# Nanobody variants against the endonuclease VapC

The target was the bacterial tRNA(fMet)-specific endonuclease VapC: MISALIDTHAFVWFLTDDPQLSSPAHAFIYDHWRQGNLLAVSAISIVEIVYLEEKGRIPSGFVSSVVTLFSEHWQFPFVLVPLDMSILQILPQIPRTSVPDMPDRIIVATAKALDVPLVTKDQNIHQSGLVPVIW

The starting nanobody, numbered sequentially along its chain, was: QVQLVESGGGLVQAGGSLRLSCAASGFTENIFAMHWYRQAPGKEREWVAAIFTRGDITHYADSVKGRFTISRDNAKNTVYLQMNSLKPEDTAVYYCNVQLFGGGSDGGNYWGQGTQVTVSS

This is the structural model for those sequences.
């Protein structure tokens, strides 16, 4: 049972212990992890992380570390959600006027398809009302 | 230089206890997790326990649940494995592993040299 979808920056900030992750978002992630609940990350977030590393915005080796986490047998609370037709059918319902960035549209569509809140700092997504948000 | 030094291994009778330590030094990045793994002769290395940097979240392999406790001393940058009710099948070389995001080889994983634990029947 998936409790929320975590957007790209929140996921990176969680993994690196970055204080830009808000205290409520941090508490939410840890509380659900302690309870044995699953948290989703979109496959598009992994694509974004690849680009962030190539641009030097996150340390080299970060992508390799993330791939290892999703491949390990021990109980990591994040599950990777692929971009499939069930999500793509919802994507047209996410207006570009509210969410202009393609990865963000995919992430919002994924949260909507899963019927879960989205952990995100993005004020455009917060103001859109498209999905419940946590920050 | 990054260093991981395990200690505390030895010979112990079944039902006994040992406490392993792993002192970590030279890390400049935030550590996401610290792990213990073990490898018995002729077997693949297996995961034993994990402790995550931000809190008291710990996880254990089913084979050690209730007998082993992982803990951390942040001031000494040291992780411990308290092993109680030891069984002969716990005999292995125990390895400390540090996991971080970015830097280093092997996906940000760093390994110690291991400490031998031998449990006699």
């Amino acid at each position: 049972m998936i409790s929320a979808l975590i957007d790209t920056h929140a996921f990176v900030w969680f993994l690196t212990d970055d204080p830009q992750l808000s205290s409520p978002a941090h508490a939410f992630i840890y509380d659900h992890w302690r309870q044995g609940n699953l948290l989703a990350v979109s496959a598009i977030s992994i694509v974004e992380i690849v680009y962030l590393e190539e641009k030097g915005r996150i340390p080299s080796g970060f992508v390799s570390s993330v791939v290892t986490l999703f491949s390990e047998h021990w109980q990591f609370p994040f599950v990777l959600v692929p971009l499939d037709m069930s999500i793509l059918q919802i994507l047209p319902q996410i207006p570009r006027t509210s969410v202009p960035d393609m990865p963000d549209r995919i992430i919002v569509a994924t949260a909507k398809a899963l019927d879960v809140p989205l952990v995100t700092k993005d004020q455009n997504i917060h103001q859109s009302g498209l999905v419940p948000v946590i920050w | 230089q990054v260093q991981l030094v395990e200690s505390g291994g030895g010979l112990v009778q079944a039902g006994g206890s040992l406490r392993l330590s792993c002192a970590a030094s030279g890390f400049t990045e935030n550590i996401f997790a610290m792990h213990w793994y073990r490898q018995a002769p002729g077997k693949e290395r297996e995961w034993v326990a994990a402790i995550f940097t931000r809190g008291d979240i710990t996880h254990y392999a089913d084979s050690v649940k209730g007998r082993f406790t992982i803990s951390r001393d942040n001031a000494k940058n040291t992780v411990y494995l308290q092993m109680n009710s030891l069984k002969p099948e716990d005999t292995a070389v125990y390895y400390c592993n540090v996991q971080l995001f970015g830097g280093g080889s092997d996906g940000g994983n760093y390994w110690g040299q291991g400490t031998q634990v031998t449990v006699s029947s």

All structures and binding effects below are model predictions, and experiments might show otherwise.

## 1. I57L/F101P

In the starting nanobody, I57 (CDR2) packed against target Y30, W33 and R34, while F101 (CDR3) lay against target L15, F62, S65, V66 and L69. Replacing both was predicted to diminish binding greatly. No reliable pose emerged. Proline lacks the aromatic ring and restricts the backbone, so it may have left that largely hydrophobic patch uncovered.

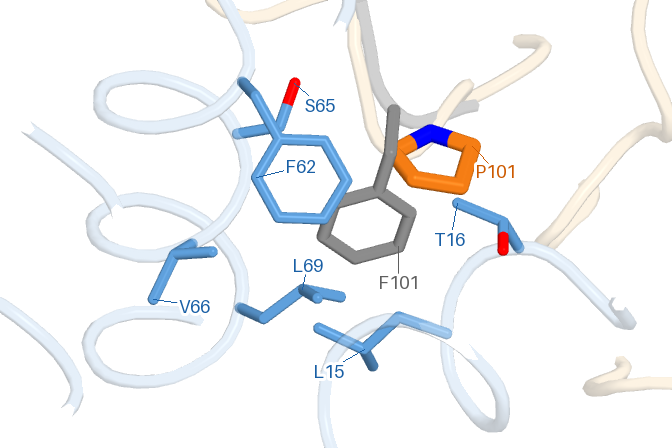
F101P near target L15, F62, V66 and L69, with the old side chain gray, the new one orange and target residues blue. These views use one predicted model apiece and draw its polar contacts as dashes; the text goes by what most predictions agree on, which may be fewer bonds.

## 2. N30Q/F32L/G55L/G108S

In CDR1, N30 hydrogen-bonded to the target T16 backbone and touched D17, and F32 contacted target L15 and F76. G55 (CDR2) had no persistent contact, and G108 (CDR3) grazed target S65. The mutant was a far poorer predicted binder. It could not be placed confidently, although weakened CDR1 contacts were one possible cause.

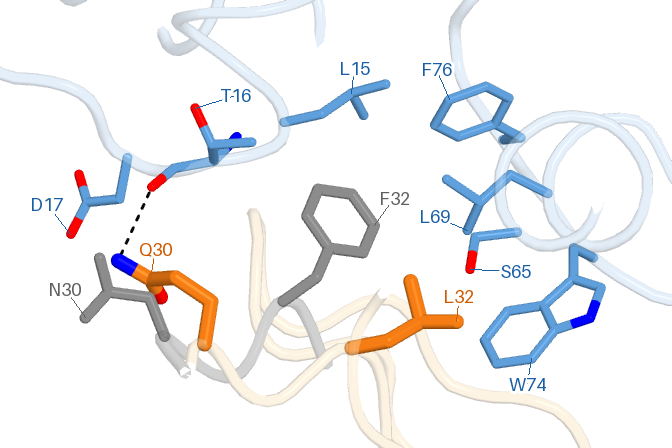
F32L and N30Q near target L15, T16, D17 and F76.

## 3. N30P/F32S

These replacements addressed the CDR1 pair alone, which contacted target L15, T16, D17 and F76. They were expected to reduce affinity sharply. The binding mode was uncertain. Proline cannot supply asparagine's side-chain hydrogen bond, and serine offers little nonpolar surface, so either could have contributed.

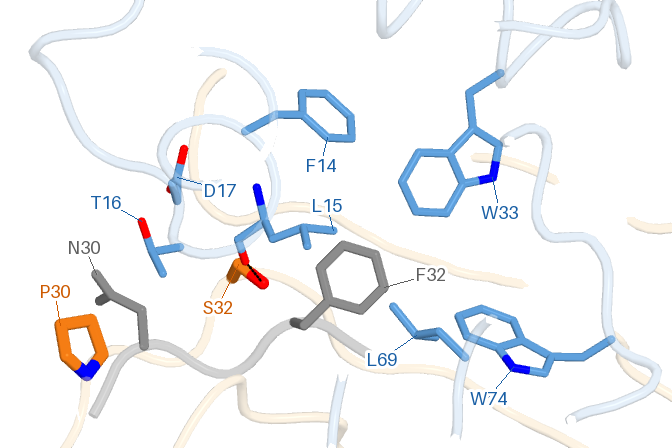
F32S and N30P beside target L15, T16 and D17.

## 4. F52Y/I57L

F52 (CDR2) rested against target W33 and W74, and I57 against target Y30, W33 and R34. Predicted binding was essentially unchanged, and the parent was retained. Y52 kept both tryptophan contacts, L57 lost target Y30, and binder H59 lost its hydrogen bond to target W33. Tolerance of these conservative replacements suggested that F101P had been the more damaging part of mutant 1.

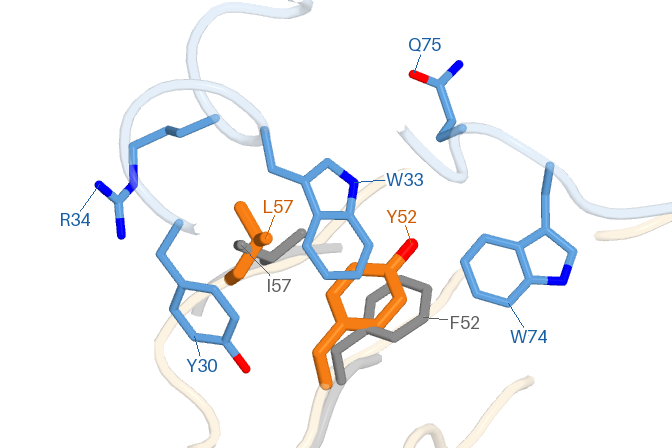
F52Y and I57L with target Y30, W33, R34 and W74.

## 5. F52Y/F101L

Here the replacement beside target W33 and W74 was paired with one at F101, on the hydrophobic patch around target F62. The mutant was predicted to bind about as well as the parent, which was kept. Y52 added a hydrogen bond to the target Q75 backbone, whereas L101 reached only target L15 and F62. Binder Q99 and G102 gained contacts and N30 lost its own, so gains and losses may have balanced.

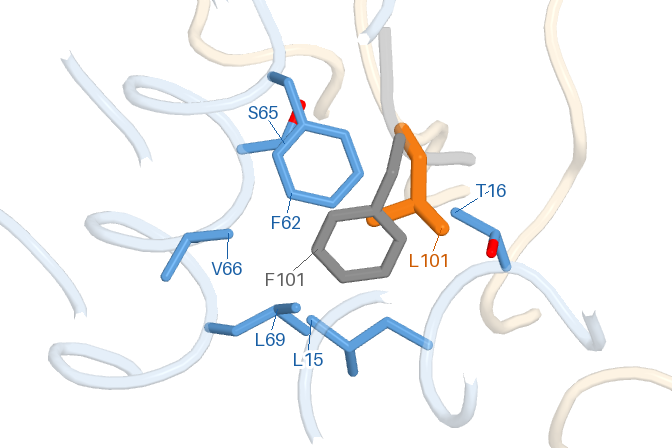
F101L against target L15, F62, V66 and L69.

## 6. F52Y/Q99F

F52 contacted target W33 and W74, while Q99 (CDR3) only brushed target T68, L69 and W74. The pair was predicted to boost binding greatly, and this mutant became the parent. F99 packed against target S65, T68, L69 and F76. Y52 contacted target W33, Q75 and F76 and hydrogen-bonded to the Q75 backbone. Because both earlier F52Y mutants were neutral, the likelier source of the gain was a ring at 99 covering partly nonpolar surface, though Q99F was not tested alone.

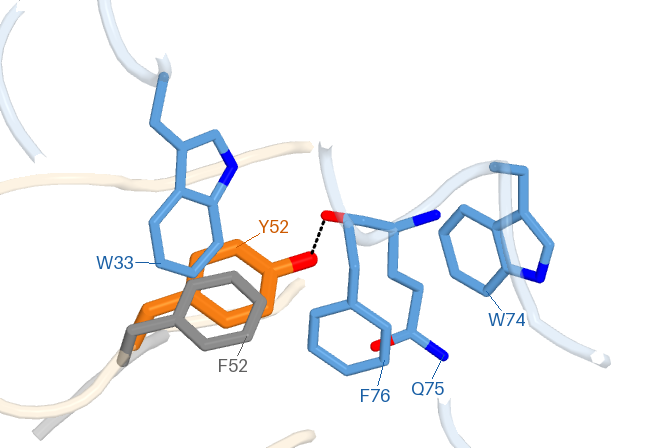
F52Y among target W33, W74, Q75 and F76.

## 7. N30S/F32V/R54L/F99P

In the new parent, N30 contacted target T16 and D17, and F32 touched target F14, L15, W33 and F76. R54 (CDR2) formed a salt bridge with target D17 and a hydrogen bond with H26, while F99 lay against the helix bearing target L69. The replacements were predicted to destabilize the complex severely. No dependable pose was found, plausibly because two rings and a charge pair were removed together.

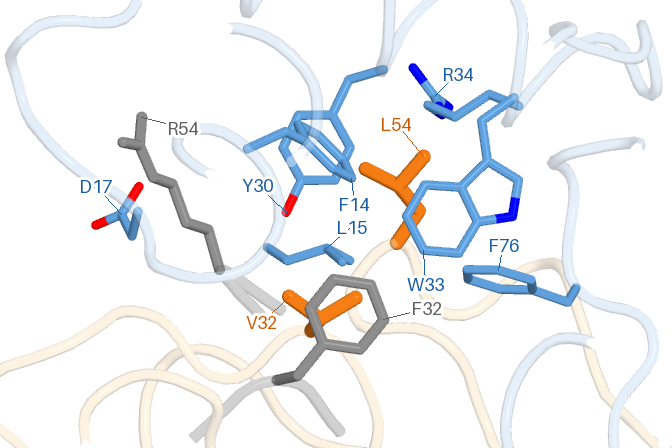
F32V and R54L near target F14, L15, D17 and W33.

## 8. F32S/D56G/L100F/G108P

F32 occupied the nonpolar surface around target L15, and D56 (CDR2) was salt-bridged to target R34. The L100 backbone (CDR3) hydrogen-bonded to target S65, which G108 grazed. This mutant was predicted to bind much worse. Its placement was unresolved. Loss of the ring, loss of the salt bridge or a stiffened CDR3 could each have mattered.

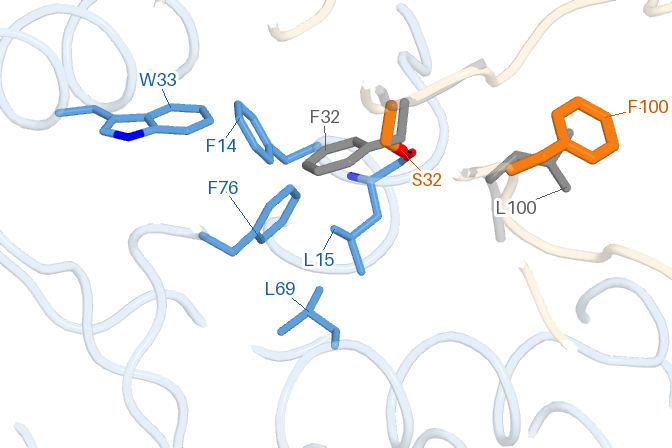
F32S and L100F with target F14, L15, W33, L69 and F76.

## 9. Y52F/H59R/D106Y/G107K

Y52 packed around target W33 and hydrogen-bonded to the Q75 backbone, while H59 (CDR2) made slight contact with target Q75. In CDR3, D106 had no lasting partner, and the G107 backbone bonded to target T68. A large reduction in affinity was expected. R59 gained target W33 and Y106 gained target G61 and S65, but the hydrogen bonds made by binder residues 30, 52, 100 and 107 disappeared. The added packing apparently failed to compensate.

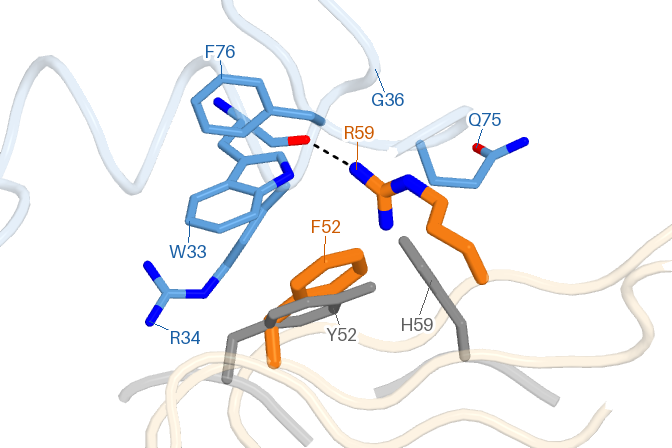
Y52F and H59R beside target W33, Q75 and F76.

## 10. I57G/G102R/G107S/N109D

I57 covered target Y30, W33 and R34. In CDR3, G102 skimmed target residues P59 to F62 and S65, the G107 backbone bonded to target T68, and N109 grazed the same residue. The set was predicted to diminish binding substantially. No trustworthy pose resulted. Removing the isoleucine side chain, or replacing two flexible glycines, may have been responsible.

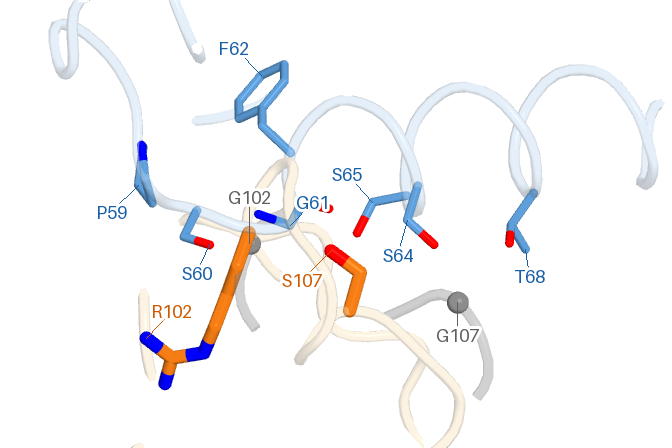
G107S and G102R, overlaid on the parent's pose, near target P59, F62, S65 and T68.

## 11. A33T/R54K

A33 (CDR1) made no consistent contact, whereas R54 engaged target D17 and H26. The mutant was a better predicted binder and was carried forward. T33 packed against target F76, and K54 preserved the D17 salt bridge while giving up H26. Binder Y52 exchanged target F76 for F14 and Y30, and the D56 backbone bonded to target Y30. A closer fit with the charge pair intact may explain the gain.

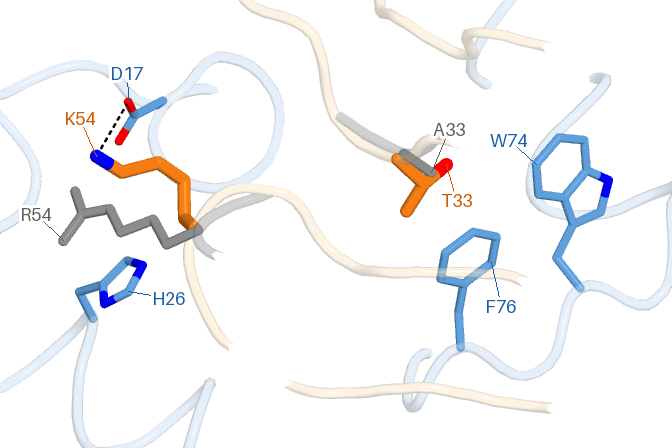
R54K and A33T with target D17, H26, W74 and F76.

## 12. T53V/G55Y/G102I/N109K

T53 (CDR2) had no stable contact. G55 only grazed target Y30, G102 the target segment around P59 and F62, and N109 target T68 and W74. The replacements were expected to enhance affinity, and the mutant became the parent.

Y55 packed against target F14, Y30 and W33 and hydrogen-bonded to the F14 backbone. I102 met target P59 and F62, K109 touched target W74 and formed a salt bridge with E72, and V53 still had no partner. The pose shifted, and binder N30 lost its contacts. Complementary side chains at underused positions probably helped, although their contributions were not separated.

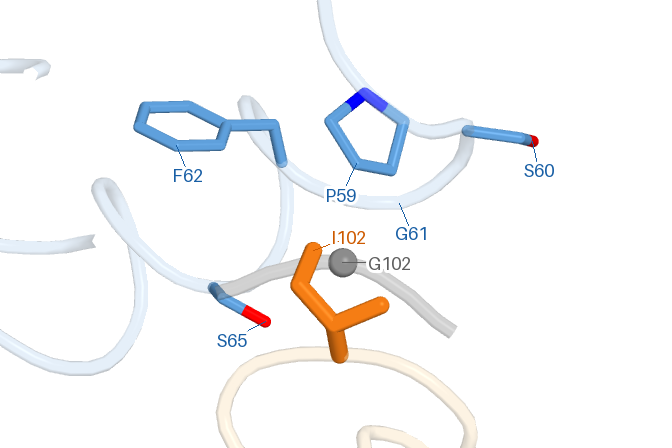
G102I beside target P59, S60, G61, F62 and S65.

## 13. F32L/Y55F

F32 now packed against target L69, and Y55 joined the target's aromatic cluster while bonding to the F14 backbone. The mutant was predicted to bind far worse. Both new residues kept their packing partners, but F55 lost the F14 hydrogen bond, gaining a backbone bond to target Y30. Binder Y52 also lost its bond to the target F76 backbone. The missing hydroxyl or the smaller side chain at 32 may have loosened the fit.

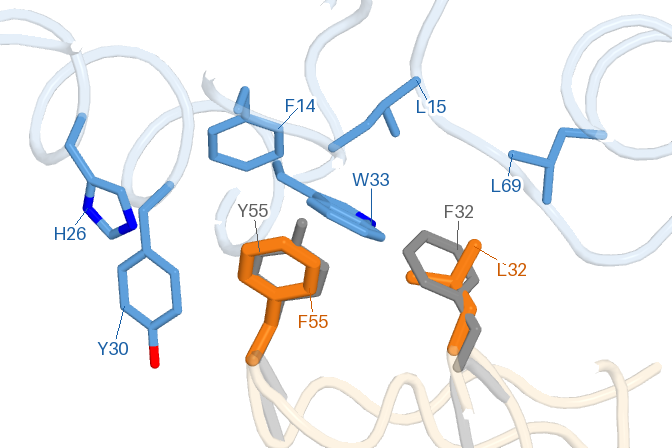
Y55F and F32L near target F14, Y30, W33 and L69.

## 14. T33V/L100R

T33 lightly touched target W74, and L100 made marginal contact with target S65. These replacements were predicted to destabilize the complex markedly. V33 packed against target W74, and R100 remained peripheral. Binder F32 gained target F76, while K109 lost packing against target E72. Such small contact changes did not explain the outcome.

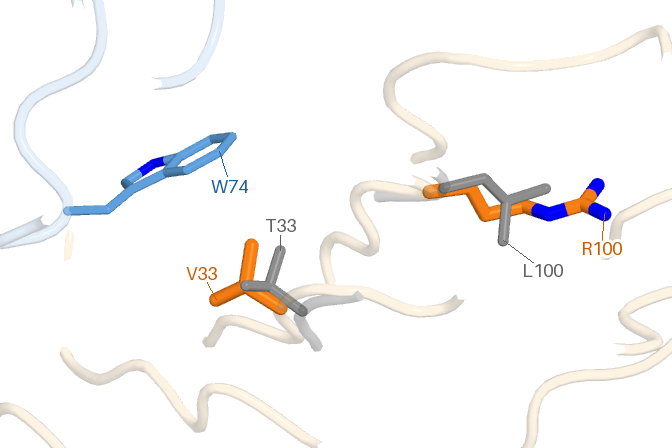
T33V and L100R with target W74.

## 15. F101L/G107R

F101 covered target L15, F62, S65, V66 and L69, and G107 lacked a steady partner. No appreciable change in affinity was expected, so the parent stood. L101 retained target L15 and F62 and the backbone hydrogen bond to S65, while R107 brushed target S64 and T68. As in mutant 5, leucine seemed to preserve enough hydrophobic contact.

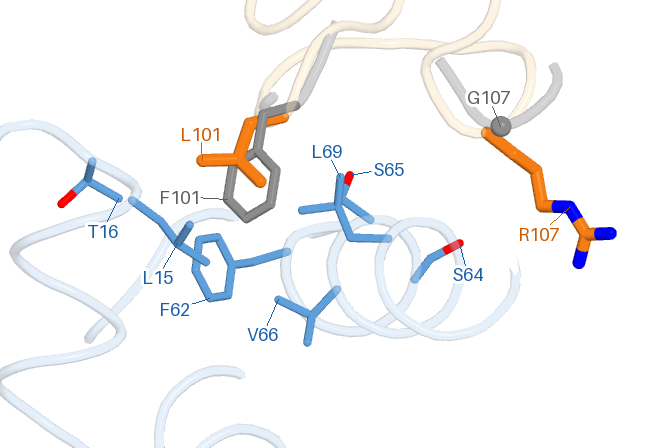
F101L facing target L15, F62, S65, V66 and L69.

## 16. Y52L/H59L

Y52 packed against target W33 and F76 and hydrogen-bonded to the W74 and F76 backbones. H59 bonded to target W33 and Q75. The double mutant was a much poorer predicted binder. Both leucines contacted only target W74, and hydrogen bonds from framework residues Y37 and Y60 were also lost. Nonpolar side chains apparently could not sustain the polar network along this target loop.

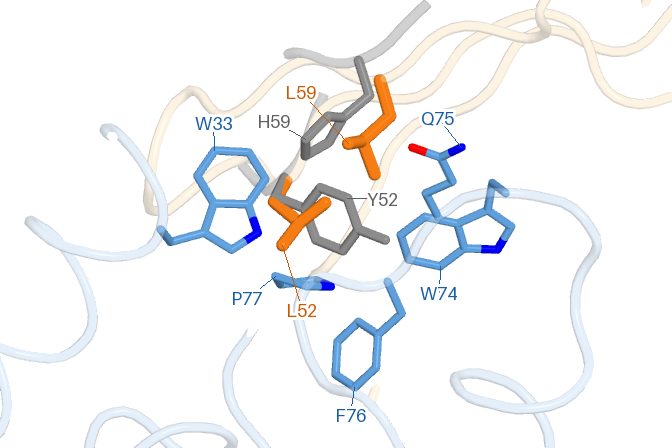
Y52L and H59L beside target W33, W74, Q75 and F76.

## 17. Y55F/F99E

Y55 bonded to the target F14 backbone amid aromatic neighbors, and F99 packed against target S65, T68, L69 and W74. A steep fall in affinity was predicted. F55 kept its packing but lost the hydrogen bond. E99 traded its packing for a hydrogen bond to target H73, and binder H35, Y37 and Y52 lost contacts with target W74. A carboxylate probably suited this surface poorly, though Y55F may have shared the cost.

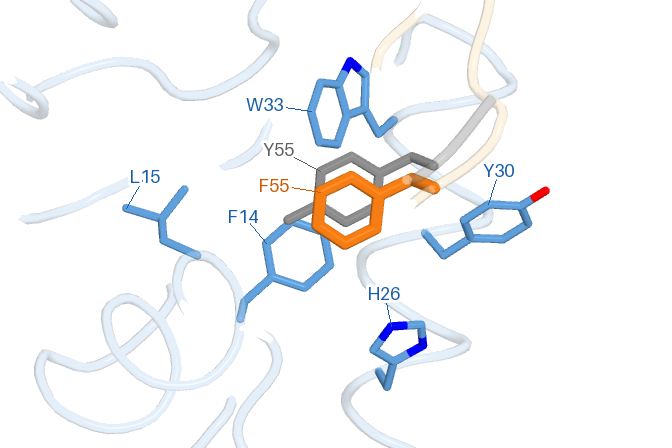
Y55F among target F14, Y30 and W33.

## 18. F32Y/Y52L/Y55F/F101Y

F32 contacted target L69, and F101 the patch around target F62. Y52 bonded to the target backbone at W74 and F76, and Y55 at F14. The combination was predicted to diminish binding drastically. No pose was established. It removed two hydrogen-bonding hydroxyls and introduced two beside nonpolar surface, either of which could have been unfavorable.

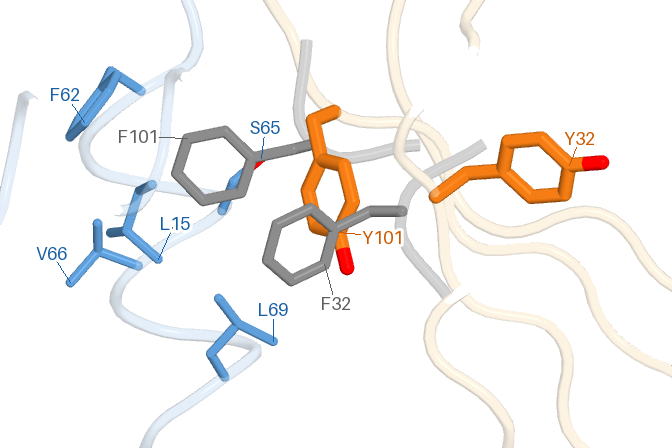
F101Y and F32Y, overlaid on the parent's pose, near target L15, F62, V66 and L69.

## Final design and target preferences

Mutant 12 was the best design, carrying A33T/F52Y/T53V/R54K/G55Y/Q99F/G102I/N109K. It had a confidently modelled interface and was predicted to bind far better than the starting nanobody.

Its sequence was: QVQLVESGGGLVQAGGSLRLSCAASGFTENIFTMHWYRQAPGKEREWVAAIYVKYDITHYADSVKGRFTISRDNAKNTVYLQMNSLKPEDTAVYYCNVFLFIGGSDGGKYWGQGTQVTVSS

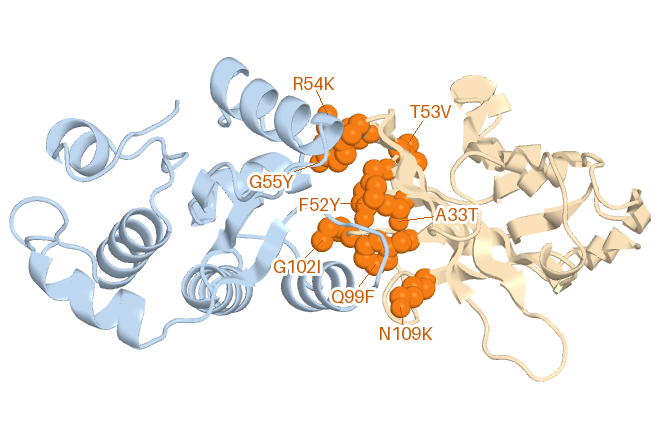
The final complex, with the target pale blue, the nanobody pale orange and side chains differing from the start as orange spheres.

The predictions favored broad hydrophobic coverage, though replacements were always tested in combination. Phenylalanine at binder position 99, phenylalanine or leucine at 101, and isoleucine at 102 suited the target surface spanning L15, P59, F62 and L69. Binder Y55 and I57 covered target Y30 and W33, and every mutant that replaced F32 fared much worse.

Polar groups were favored where they had partners. Binder Y52 and Y55 bonded to the target backbone, while H59 and framework residues Y37 and Y60 bonded to target W74 or Q75. Positive side chains at binder positions 54 and 109 paired with target D17 and E72.

The predictions argued against proline at binder positions 99 and 101, an acid at 99, glycine at 57, and stripping the hydrogen-bonding groups from 52, 55 and 59.